# Mutations in a minibinder against a thioredoxin-like protein

The target is a thioredoxin-like fold domain-containing protein from Comamonadaceae.

Target sequence: MARHAGLAMDGRRRRTLIVSLAAGGFGAASVRAAALPAPGSLASALALALRNGQPLLVLASTDGCAWCKLVRDNYLEPLRREQGLQAVQLDLGSRAGLVDFAGAASTHEELLRRWRVQVAPTLLFFGRDGREVAARLVGMAPDFYGAYLDQRLAAARRSLA

Starting binder sequence: EELIGYFRIVFEVKGKEYSQMFVFFDFDDEDAEEFAEEFLEQFRELLEANGIDEKTIEEVLEEIDEEFEEFFEEYRRERRRR

In silico complex, binder last:
Amino acid sequence: MARHAGLAMDGRRRRTLIVSLAAGGFGAASVRAAALPAPGSLASALALALRNGQPLLVLASTDGCAWCKLVRDNYLEPLRREQGLQAVQLDLGSRAGLVDFAGAASTHEELLRRWRVQVAPTLLFFGRDGREVAARLVGMAPDFYGAYLDQRLAAARRSLA
Amino acid sequence: EELIGYFRIVFEVKGKEYSQMFVFFDFDDEDAEEFAEEFLEQFRELLEANGIDEKTIEEVLEEIDEEFEEFFEEYRRERRRR
């Protein structure tokens, strides 16, 4: 009886499971110049972030994810422009290559699997030695994402101090 | 071929609407357990910051956890059909 006290679910109470068979493969030269850079080297991106006393932010995203776009456009790009924050994007299921924190060749898919990131959007906060220095943010809550992000950045910056 | 799951839930707590969307990619039971723990703790933080009382928080988190279990069960069922 008391399990649902005060809880209301309006007419948008649905979950959608969409089963899709995606032909494997990366989009040929589909560079999204708009949002976030794809890193060539996570080690280099991290070094830049740490030189400025900041964490490196990594956004796990996937094609067609409107909520991922909101994270990029409304939160990460302003931080990059206004504070010089280092934020990069990795794409779920992408075989695009990069160099990991240890300087070894890998792919977006392999790294995200290694970090056990299989949900978009997921925002990760890396500090010294490529360690996560704040709890990752999973999913998107449009009205509240900024407060989450502020809290995580404060925690990450404290870890780096 | 990878199985992509979309999960969207909207609920209202004390007059505020909370909307959550997740895209799950190549998701197994270990991923589901870890995600649910991470998200529920993350959502608890939000509800606390918004002044929601502990009793209501526990009820909301329990309901969300049940929704996740139903979604993850459906995801597993669909995976077996493949």

All structures and binding changes described here come from computational prediction, not from laboratory measurement.

## D to S at position 26

In the first trial, D to S at position 26 is computed to be unfavorable. D26, in a binder loop, forms a salt bridge with target R113, whereas the short, neutral serine only grazes target Q118. The binder shifts, its D31 gains a hydrogen bond to Q118, and its F22 leaves target G139. Losing the charge pair probably outweighs the new bond, and the starting design remains the baseline.

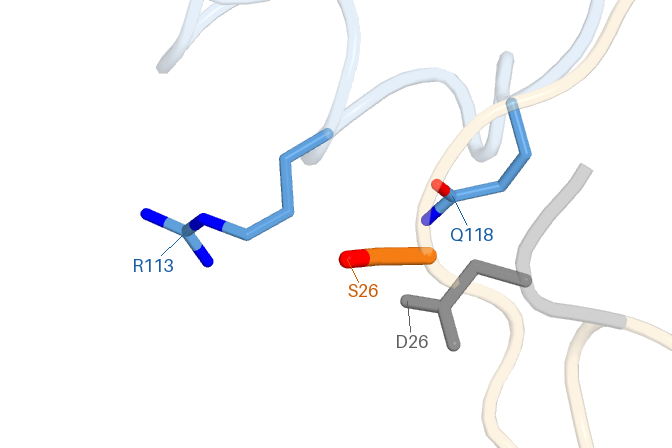
D to S at position 26 with target R113 and Q118, showing the old side chain in gray, the new one in orange and target residues in blue. These views use one predicted model apiece and draw its polar contacts as dashes; some don't hold up in repeat predictions, and the text doesn't count them.

## K to E at position 16

K to E at position 16 is computed to be strongly unfavorable. From the binder's second strand, K16 lies against target F144, but glutamate makes no lasting contact and the pose moves. Lysine's long chain and positive charge can both suit an aromatic ring, which may explain why a shorter, acidic residue is a poor substitute.

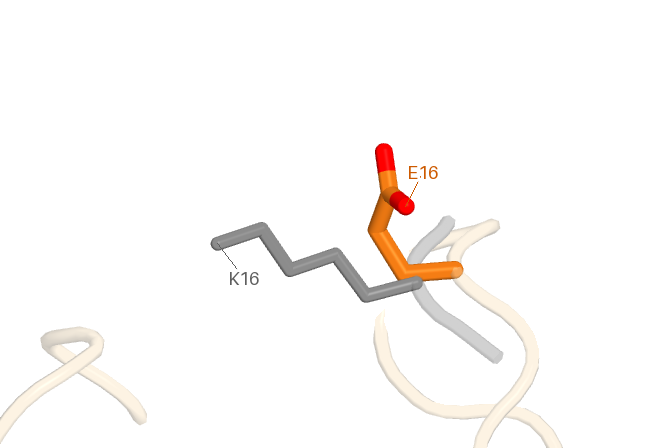
K to E at position 16, with the old binder superimposed on the new pose and no target residue near enough to draw.

## I to H at position 9

A strongly unfavorable change is computed for I to H at position 9. I9, in the binder's first strand, has no consistent target contact, yet with histidine the complex cannot be modelled with confidence. The contacts offer no explanation, though the hydrophobic isoleucine may help hold the binder's own fold together.

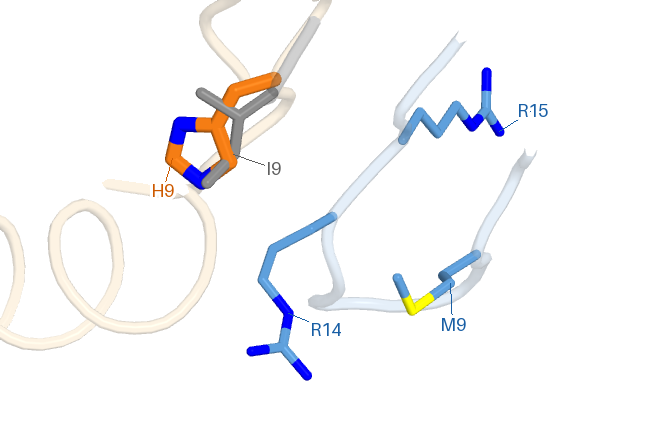
I to H at position 9, with target M9, R14 and R15.

## F to M at position 22

The mutation F to M at position 22 is computed to be favorable and enters the baseline. Both side chains reach from the binder's second strand to target V119 and G139, so the gain involves no new partner. Methionine is hydrophobic but more flexible than phenylalanine, and it may fit this surface more comfortably.

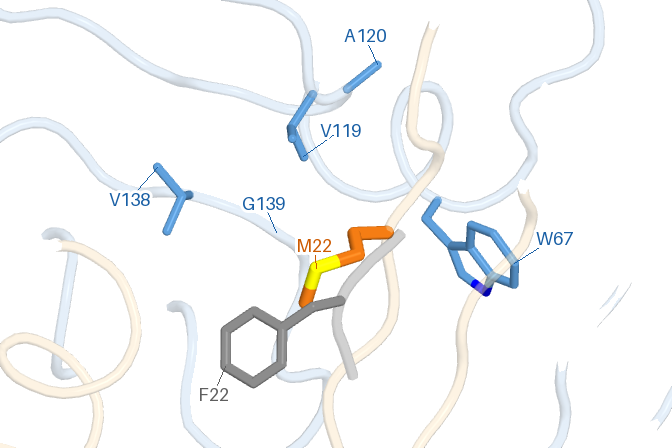
F to M at position 22, with target W67, V119, A120, V138 and G139.

## M to G at position 21

For M to G at position 21, the computed effect is favorable, and the mutation joins M22 in the baseline. M21, also in the second strand, rests on target W67 and P142 and forms a main-chain hydrogen bond with target M140. Glycine keeps only that bond, while binder R8 replaces binder Y6 against W67. Removing the side chain plausibly makes room for the arginine, whose chemistry suits a tryptophan ring.

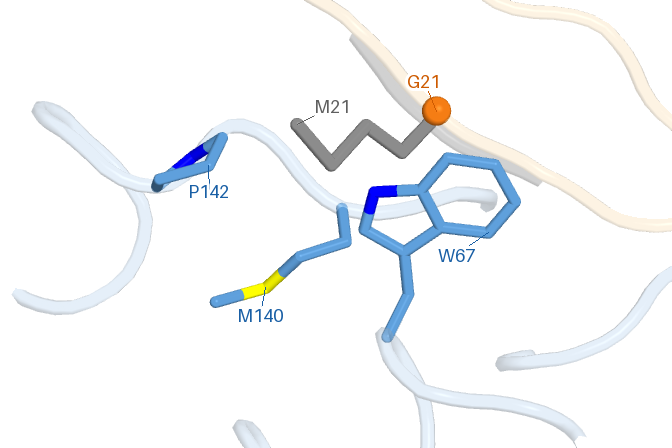
M to G at position 21, with target W67, M140 and P142.

## Y to P at position 6

Y to P at position 6 is computed to be unfavorable. In the baseline, Y6 in the binder's first strand shares a backbone hydrogen bond with target S20. Proline instead touches target A22 and W67 in a shifted pose. Binder F11 and Q20 find new partners, but R8, M22 and V23 lose target W67, G139 and T62, respectively. Proline lacks an amide hydrogen and fits poorly in strands, so disrupted pairing is a likely cause.

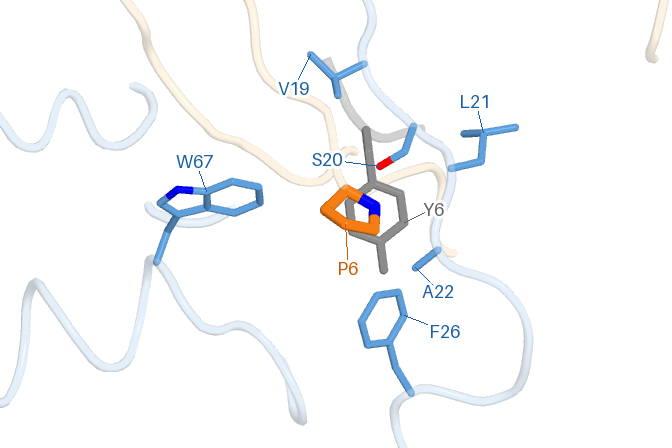
Y to P at position 6, with target V19, S20, L21, A22, F26 and W67.

## F to A at position 24

Changing F to A at position 24 is computed to be unfavorable. F24, in the binder's second strand, covers target V119, while alanine merely brushes target Q118. The binder repositions and makes some new contacts, but its R8, K16 and F25 come away from target W67, F144 and G93. A methyl group appears too small to maintain the hydrophobic packing here.

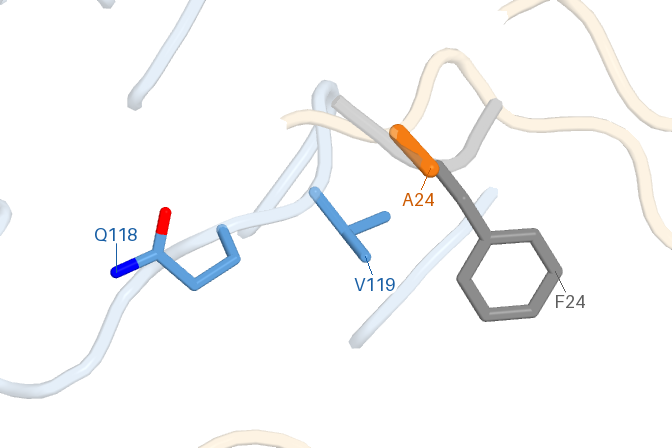
F to A at position 24, with target Q118 and V119.

## G to N at position 5

The computed outcome of G to N at position 5 is highly unfavorable. G5, in the binder's first strand, lightly touches target S20 and L21, and asparagine holds no steady contact. The pose shifts, and despite gains elsewhere the binder loses V23 against target T62, a backbone hydrogen bond from F25 to target Q118, and the D26 salt bridge to target R113. There may be too little room for the added side chain.

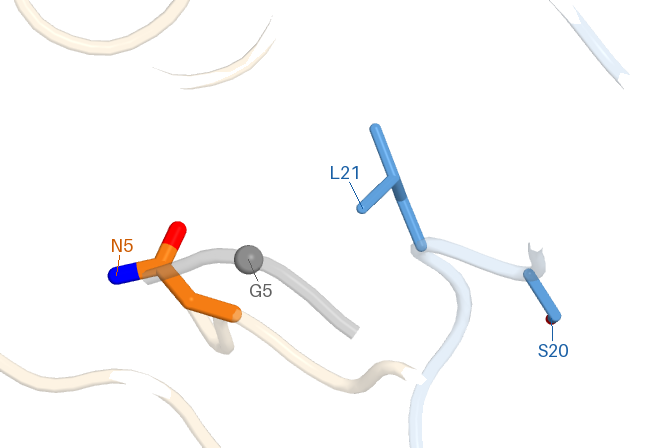
G to N at position 5, with target S20 and L21.

## F to L at position 25

In this trial, F to L at position 25 is computed to be unfavorable. F25, in the binder's second strand, packs against target L92 and G93 while its backbone bonds to target Q118. Leucine keeps L92 and the main-chain pairing but exchanges G93 for target F26. Salt bridges from binder D26 and D31 to target R113 and R116, respectively, also disappear. The flat ring may seat this end of the strand better, helping to position the acidic residues that follow.

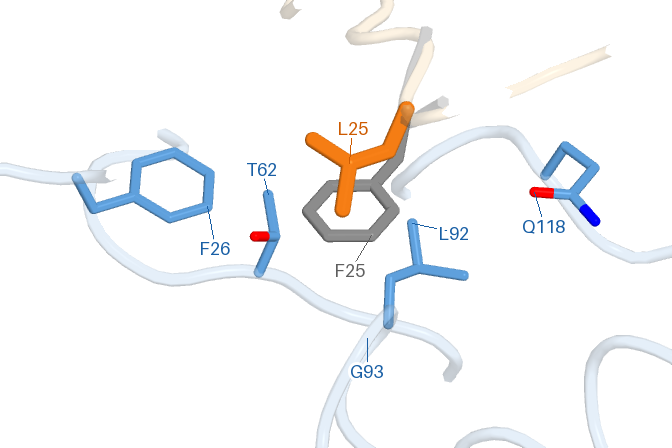
F to L at position 25, with target F26, T62, L92, G93 and Q118.

## E to L at position 2

E to L at position 2 has a large, unfavorable computed effect. E2, in the binder's first strand, only skims target residues A22 to G25. Leucine packs against target F26 and makes a main-chain hydrogen bond with target G24, and binder F11, E12 and Q20 also gain contacts. However, binder V23 leaves target T62, F25 loses a backbone bond to target Q118, and D26 parts from target R113. The new interactions seem to come at the expense of more valuable ones.

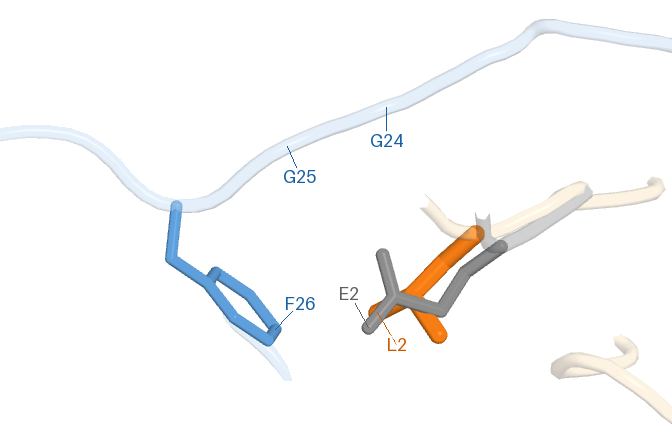
E to L at position 2, with target G24, G25 and F26.

## F to Y at position 35

F to Y at position 35 is computed to be very unfavorable. F35 extends from the binder's first helix onto target V119 and V138. Tyrosine keeps V119 but leaves V138, instead contacting target Q118 and hydrogen bonding to its backbone. Binder D28 and D31 also bond to Q118, while F25 loses a bond to it and V23 loses target T62 and C65. The hydroxyl probably pulls the ring from its nonpolar site and disturbs the neighboring strand.

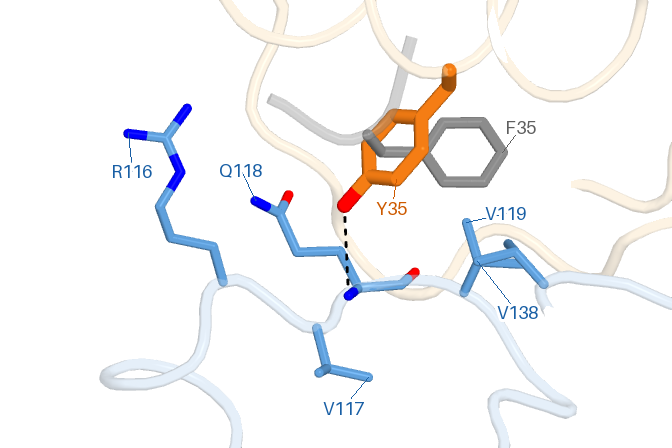
F to Y at position 35, with target R116, V117, Q118, V119 and V138.

## L to G at position 3

A markedly unfavorable result is computed for L to G at position 3. L3, in the binder's first strand, has only marginal contact with target L21, A22 and A23, and glycine has none that persists. As the pose changes, binder Y6 displaces R8 at target W67, Q20 gains contacts, and K16 and V23 lose target F144 and T62. Such slight direct contact hardly explains the penalty, so glycine may be loosening the strand itself.

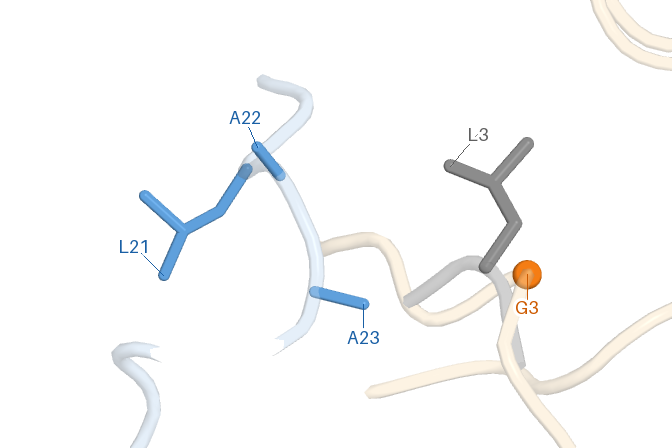
L to G at position 3, with target L21, A22 and A23.

## S to E at position 19

S to E at position 19 is computed to be favorable and is carried into the baseline. S19, in the binder's second strand, just reaches target M140, A141 and P142, whereas glutamate packs against P142. Its longer chain presumably supplies a nonpolar surface for the proline ring. The gain comes even though binder E38 loses its packing and salt bridge with target R136.

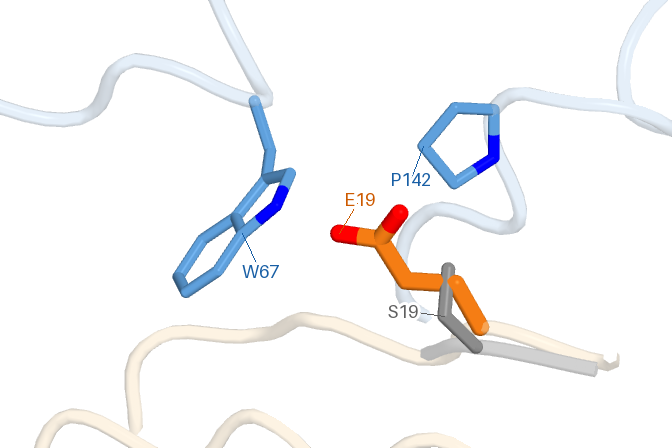
S to E at position 19, with target W67 and P142.

## E to D at position 12

E to D at position 12 is computed to be essentially neutral, leaving the baseline unchanged. E12, in the binder's first strand, has no stable target partner. Aspartate keeps the charge, lies against target R12 and forms a main-chain hydrogen bond with it, but these additions bring no clear predicted benefit.

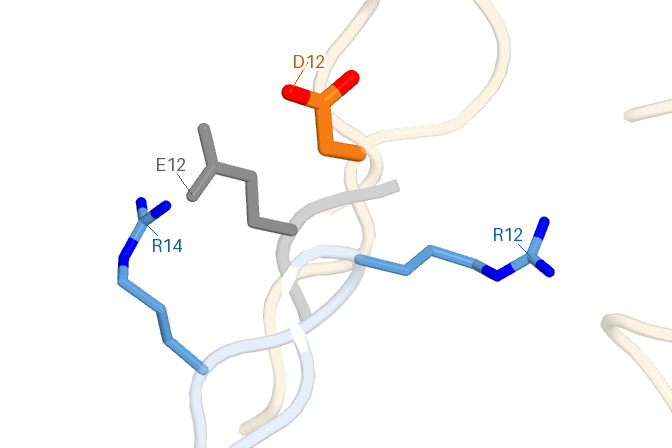
E to D at position 12, with target R12 and R14.

## V to F at position 23

Mutating V to F at position 23 is computed to be unfavorable. V23, in the binder's second strand, sits against target T62, C65 and W67, with a main-chain hydrogen bond to target A120. Phenylalanine retains all but T62, and binder E59 picks up target M9. The ring is probably too bulky for a site that suits the compact, branched valine.

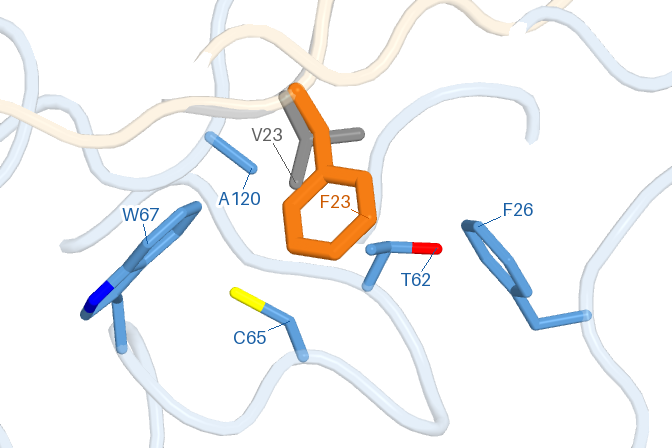
V to F at position 23, with target F26, T62, C65, W67 and A120.

## The final design and the target's preferences

The best design carries F to M at position 22, M to G at position 21 and S to E at position 19. Its interface is modelled with confidence, and its predicted binding is far better than that of the starting design.

Final binder sequence: EELIGYFRIVFEVKGKEYEQGMVFFDFDDEDAEEFAEEFLEQFRELLEANGIDEKTIEEVLEEIDEEFEEFFEEYRRERRRR

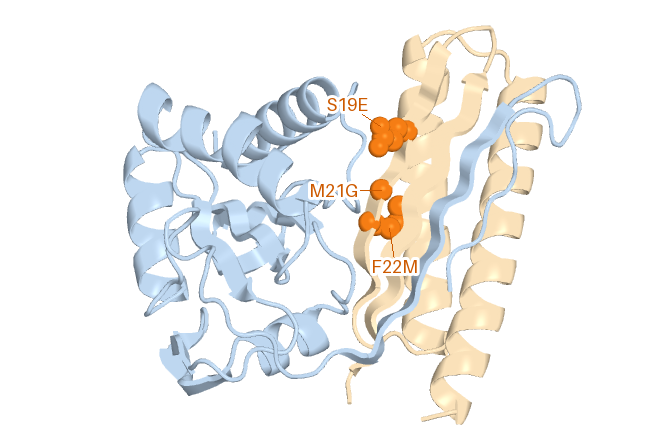
The final complex, with the target in pale blue, the binder in pale orange and side chains that differ from the start as orange spheres.

The predictions favor a binder whose second strand carries the interface, pairing its backbone with target Q118, A120 and M140. Along it, the preferred residues are lysine at 16 against target F144, glutamate at 19 against P142, and glycine at 21, which seems to let binder R8 reach W67. Next come flexible methionine at 22, compact valine at 23, and phenylalanines at 24 and 25 over target V119 and L92. Beyond the strand, they favor an acid at 26 for target R113 and phenylalanine at 35 across target V119 and V138. Binder E30, D31 and E34 also pair with target R116, although these positions were not mutated.

The predictions argue against an acid at 16, added bulk at 23, smaller residues at 24 and 25, and a hydroxyl on the ring at 35. In the first strand, they favor keeping E2, L3, G5, Y6 and I9, even where direct contact is slight or absent. New contacts are not enough in themselves, since several computed losses pair such gains with the disruption of binder V23 at target T62 or binder D26 at target R113.